The target is ribonuclease VapC from the Terrabacteria group.

Target sequence: MIYFDTSALVKLVCEEPETKALRAWMDERPTAGRATSSLARVELIRAVRHEGDAAIRLASMILVELDNVTMTFDLLDTAGALPFQLKSLDAIHLTSAMRFRGDLEAFVTYDRRLATAAHDAGLPVAAPA

Starting nanobody, numbered sequentially along the chain: QVQLQESGGGLVQAGGSLRLSCAASGRTFGIIAMGWFRQAPGKEREFVAAVYPEVDFTYNADSVKGRFTISRDNAKNTVSLQMNSLKPEDTAVYYCAASARRSGSLEGYNYWGQGTQVTVSS

Nothing here has been measured: all structures and all effects on binding are computed predictions.

## Trial 1: Y52I+E54Q

Both replacements lie in the binder's CDR2 loop. Y52 rests against target A81, L82 and P83 and hydrogen-bonds to the A81 backbone. E54 touches target T78 and forms a salt bridge with R99, but also sits near the like-charged D74.

This binder is predicted to bind much more weakly than the starting design, which remains the working design. No reliable pose emerges. Losing the tyrosine hydroxyl or the glutamate charge may matter, but their effects cannot be separated.

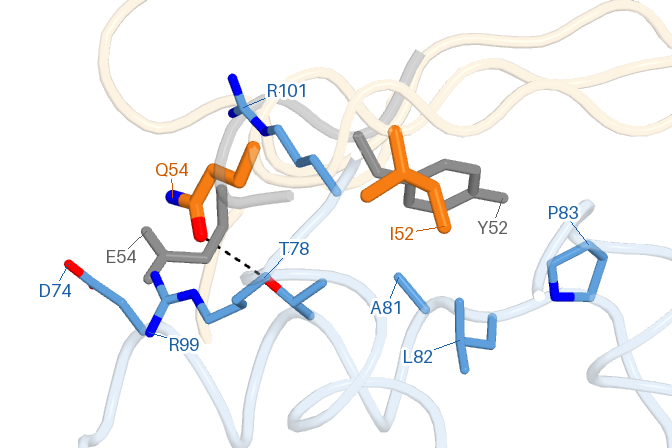
Y52I+E54Q beside target D74, T78, A81, L82, P83 and R99, with old side chains gray, new ones orange and target residues blue. Each close-up shows one of several predicted models, with close polar atoms joined by dashes; some don't hold up in repeat predictions, and the text doesn't count them.

## Trial 2: V55D+F57W

In CDR2, V55 touches target M98, while F57 lies against target L82, P83, F84, M98 and A121.

The variant performs far worse in prediction than the working design and is dropped. Its placement is uncertain. A charge may be costly on this nonpolar surface, or tryptophan may be too bulky.

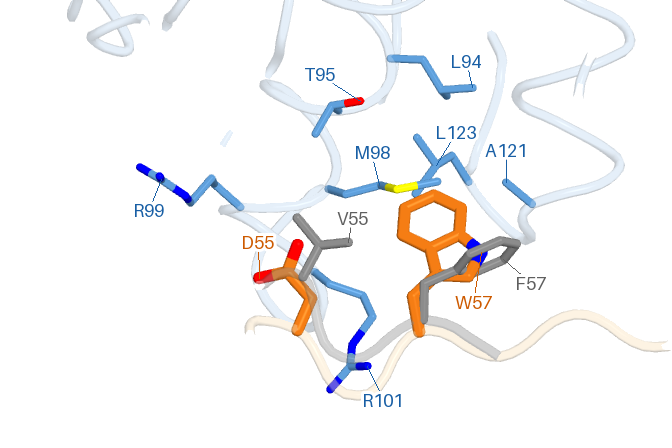
V55D+F57W laid onto the earlier pose, near target T95, M98, R99 and A121.

## Trial 3: R101L

The binder's R101, in CDR3, forms salt bridges with target D74 and D77.

It would seem that R101L leaves predicted affinity lower, so arginine stays. The complex cannot be modelled with confidence. Leucine cannot pair with carboxylates, which suggests that this acidic patch needs a positive partner.

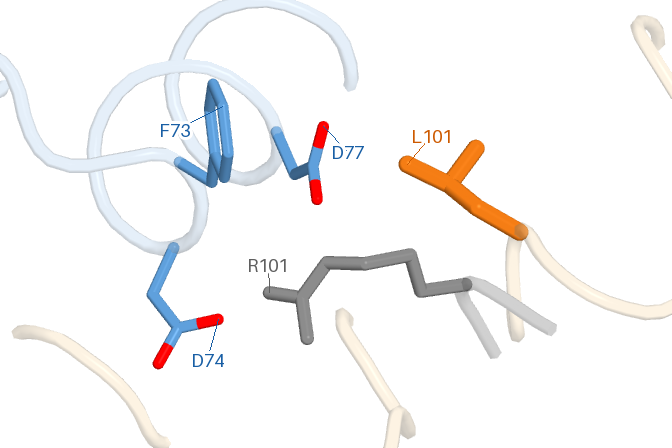
R101L near target F73, D74 and D77.

## Trial 4: Y52H+Y59V

Binder Y52 covers target A81 through P83, and Y59, also in CDR2, touches target P83 and F84.

As a result of Y52H+Y59V, much predicted affinity is lost, and the pair is discarded. There is no dependable pose to inspect. Both new side chains are smaller and histidine is fairly polar, so poorer coverage of the target's nonpolar loop is plausible.

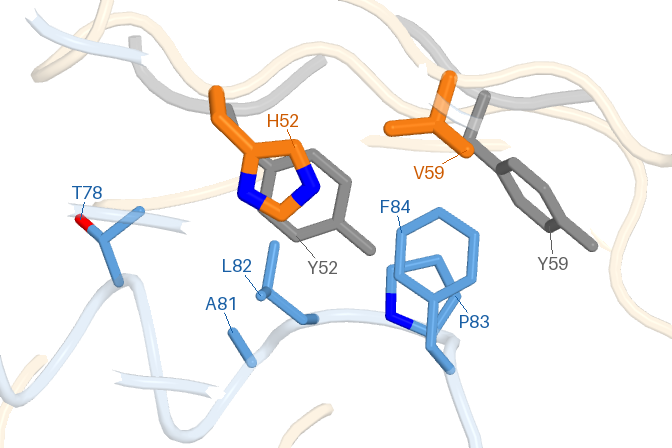
Y52H+Y59V near target A81, L82, P83 and F84.

## Trial 5: F57Y+S103Y

Binder F57 sits among target L82, P83, F84, M98 and A121. S103, in CDR3, has no lasting contact.

This binder is predicted to bind about as strongly as the working design, which is retained. Y57 keeps the same neighbors, Y103 stays off the target, and binder V55 gains contact with target T78 and R99. The site around 57 apparently accepts an added hydroxyl.

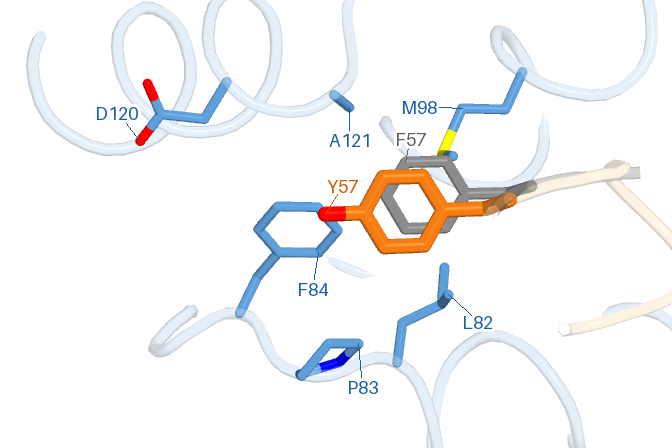
F57Y among target L82, P83, F84, M98 and A121.

## Trial 6: Y52P

This time binder Y52, with its packing and hydrogen bond along target A81 through P83, is replaced alone.

The modelled variant performs far worse than the working design and is set aside. No convincing pose is found. Proline has little reach and constrains the backbone, so it may both uncover the target's loop and distort CDR2.

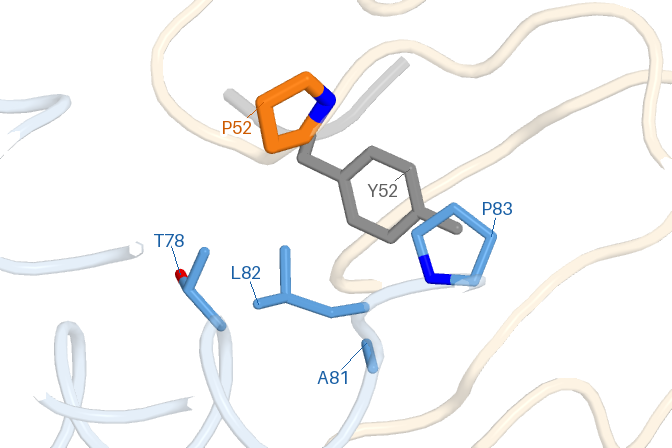
Y52P near target T78, A81, L82 and P83.

## Trial 7: E54Y+E107R

Binder E54 touches target T78 and lies between the attraction of R99 and the repulsion of D74. E107, in CDR3, makes no persistent contact.

The pair appears to raise predicted affinity and becomes the working design. Y54 packs against target D74, L75, T78 and R99 and hydrogen-bonds to R99, including through the backbone. Binder V55 also reaches T78, while R107 has no stable partner here. A neutral ring probably relieves repulsion and covers more surface, though the charge reversal at 107 may contribute.

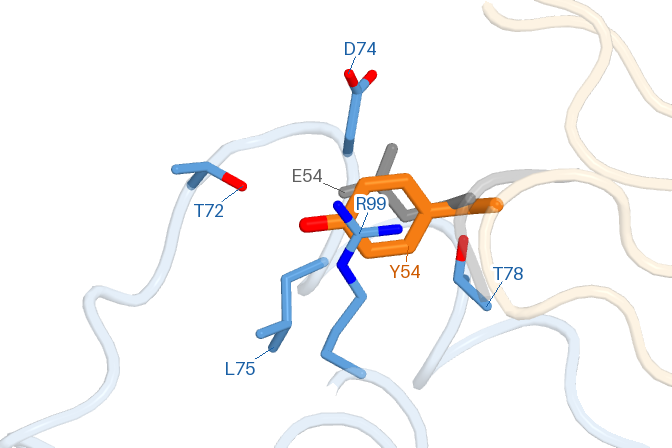
E54Y among target D74, L75, T78 and R99.

## Trial 8: Y59E

In the working design, binder Y59 now touches only target P83.

With Y59E, predicted affinity is neither appreciably gained nor lost, and tyrosine stays. E59 still touches P83. Binder Y54 gains target T95, while binder F57 loses target A121 and binder R101 loses its bridge to target D74. A ring at 59 seems dispensable.

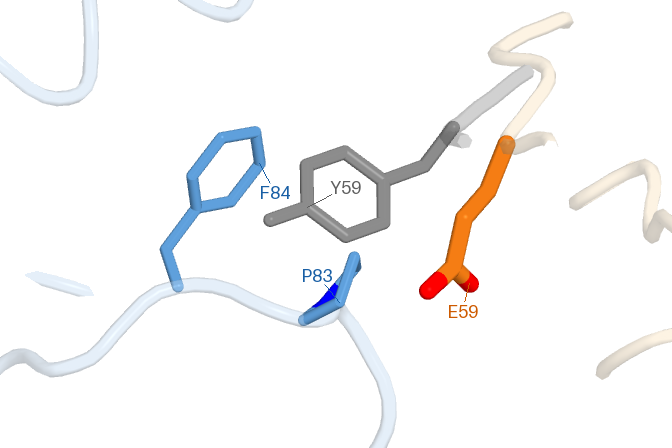
Y59E beside target P83 and F84.

## Trial 9: V55S+F57Y

Binder V55 contacts target T78 and M98, and F57 contacts target L82, P83, F84, M98 and A121.

This binder is expected to bind much more weakly than the working design and is dropped. Its pose is unresolved. Because F57Y was tolerated in trial 5, suspicion falls on V55S, which puts a small polar group in place of nonpolar packing.

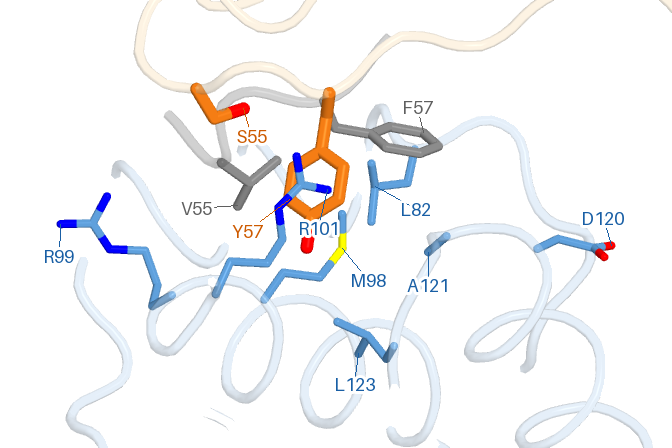
V55S+F57Y laid onto the earlier pose, near target L82, M98, R99 and A121.

## Trial 10: Y52L+F57Y

Binder Y52 lies against target A81, L82 and P83, now without a steady hydrogen bond. F57 adjoins it, touching target L82, P83, F84, M98 and A121.

The variant performs better in prediction than the working design and takes its place. L52 contacts target T78, A81 and L82, while Y57 keeps the phenylalanine's neighbors except L82. Leucine may fit better where the target's helix meets its loop, although this trial does not isolate it. The result with isoleucine in trial 1 hints that shape matters as well as hydrophobicity.

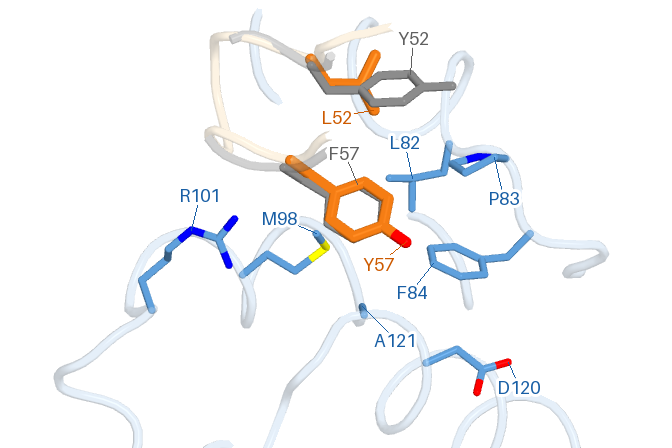
Y52L+F57Y near target L82, P83, F84, M98 and A121.

## Trial 11: V55Q+Y59W

Binder V55 rests on target T78 and M98, and Y59 on target P83.

Predicted affinity appears to fall sharply, and neither replacement is kept. The binder has no well-defined placement. This fits the other polar replacements at 55, but tryptophan could also crowd P83.

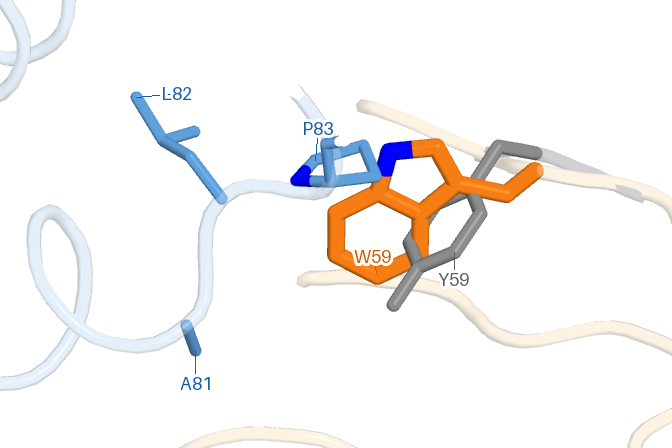
Y59W laid onto the earlier pose, near target A81, L82 and P83.

## Trial 12: S99E

The binder's S99, in CDR3, has no sustained contact with the target.

As a result of S99E, predicted affinity is gained, and this becomes the working design. E99 does not engage the target either, so contacts do not explain the gain. An indirect effect on loop shape is possible.

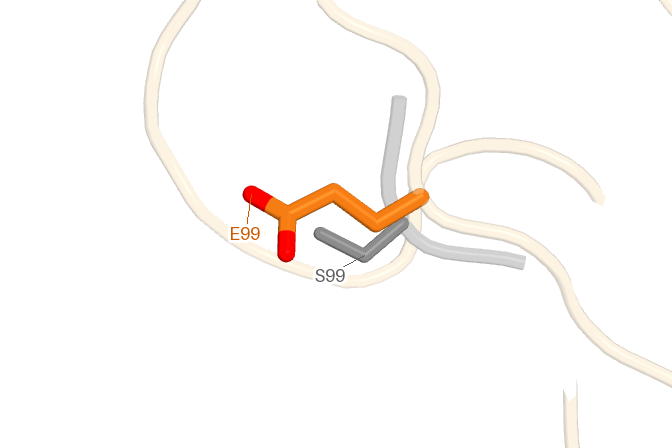
S99E, with no target residue close enough to be drawn.

## Trial 13: L52M

Binder L52 nestles against target T78, A81 and L82.

This binder is predicted to bind more weakly than the working design, so leucine stays. M52 touches the same residues. Binder R101 gains packing on target D77, while binder V55 loses contact with target R99. Flexible methionine may fit less snugly, though the contacts say little.

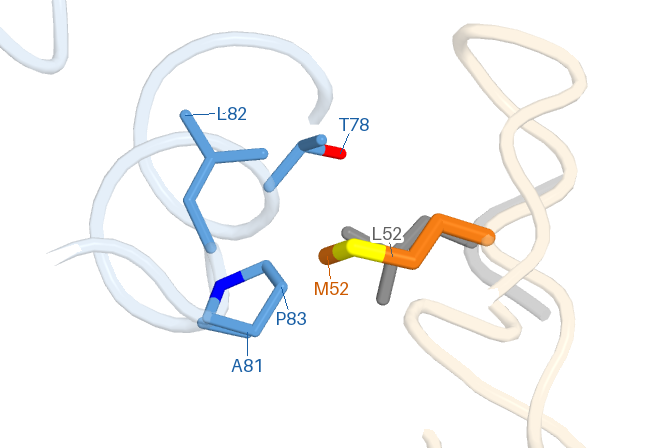
L52M beside target T78, A81, L82 and P83.

## Trial 14: P53F+Y57F

In CDR2, P53 has no regular target contact, while Y57 touches target P83, F84, M98 and A121.

The modelled variant performs on par with the working design and is not adopted. F53 remains unengaged, and F57 keeps the tyrosine's neighbors. The ring at 57 therefore seems to matter more than its hydroxyl, which also points to leucine as the likelier source of the gain in trial 10.

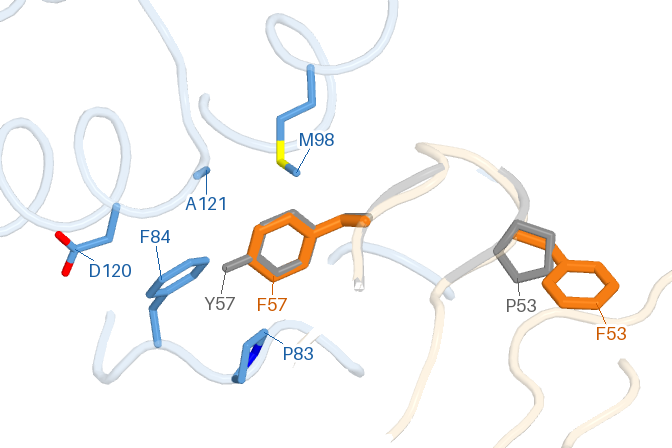
P53F+Y57F, with target P83, F84, M98 and A121.

## Trial 15: Y57N+R107F

Binder Y57 lies among target P83, F84, M98 and A121. By now binder R107 packs against target D77, forming a salt bridge with it and a hydrogen bond to its backbone.

It would seem that Y57N+R107F leaves predicted affinity far lower, and the working design stands. No trustworthy pose results. The pair removes both an aromatic ring and a charge partner, and either loss could be responsible.

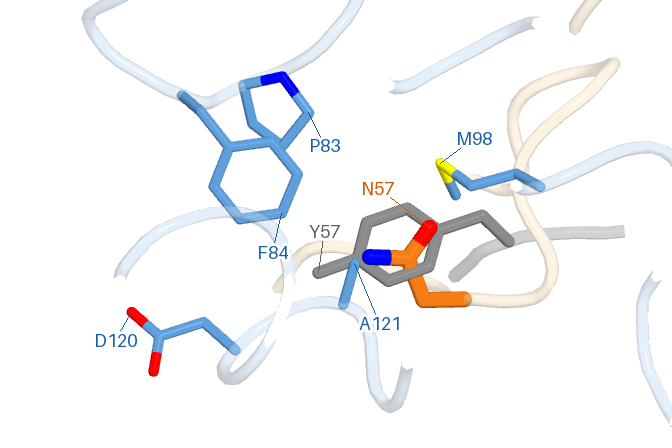
Y57N laid onto the earlier pose, near target P83, F84, M98 and A121.

## What this target wants

The best design is that of trial 12, carrying Y52L+E54Y+F57Y+S99E+E107R. It is predicted to bind far better than the start, with moderate confidence in its interface.

Final sequence: QVQLQESGGGLVQAGGSLRLSCAASGRTFGIIAMGWFRQAPGKEREFVAAVLPYVDYTYNADSVKGRFTISRDNAKNTVSLQMNSLKPEDTAVYYCAAEARRSGSLRGYNYWGQGTQVTVSS

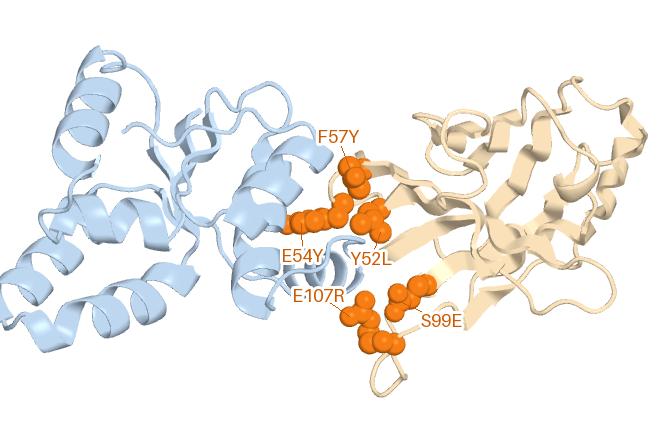
The final complex, with the target pale blue, the binder pale orange and side chains that differ from the start as orange spheres.

The predictions favor a largely nonpolar CDR2. Leucine suits binder position 52, against target T78, A81 and L82. Tyrosine suits 54, beside target D74, L75, T78 and R99. Valine at 55 and either phenylalanine or tyrosine at 57 cover target M98, with the ring extending to P83, F84 and A121.

In CDR3, the predictions favor arginine at 101 facing target D74 and D77, and probably at 107 facing D77, which binder I32 also touches. Glutamate at binder position 99 helps for reasons that remain unclear, while 53, 59 and 103 show some tolerance.

The replacements to avoid are proline or methionine at 52 and leucine at 101. Polar residues at 55, tryptophan or asparagine at 57 and phenylalanine at 107 also look unfavorable, although they were tried only alongside other changes.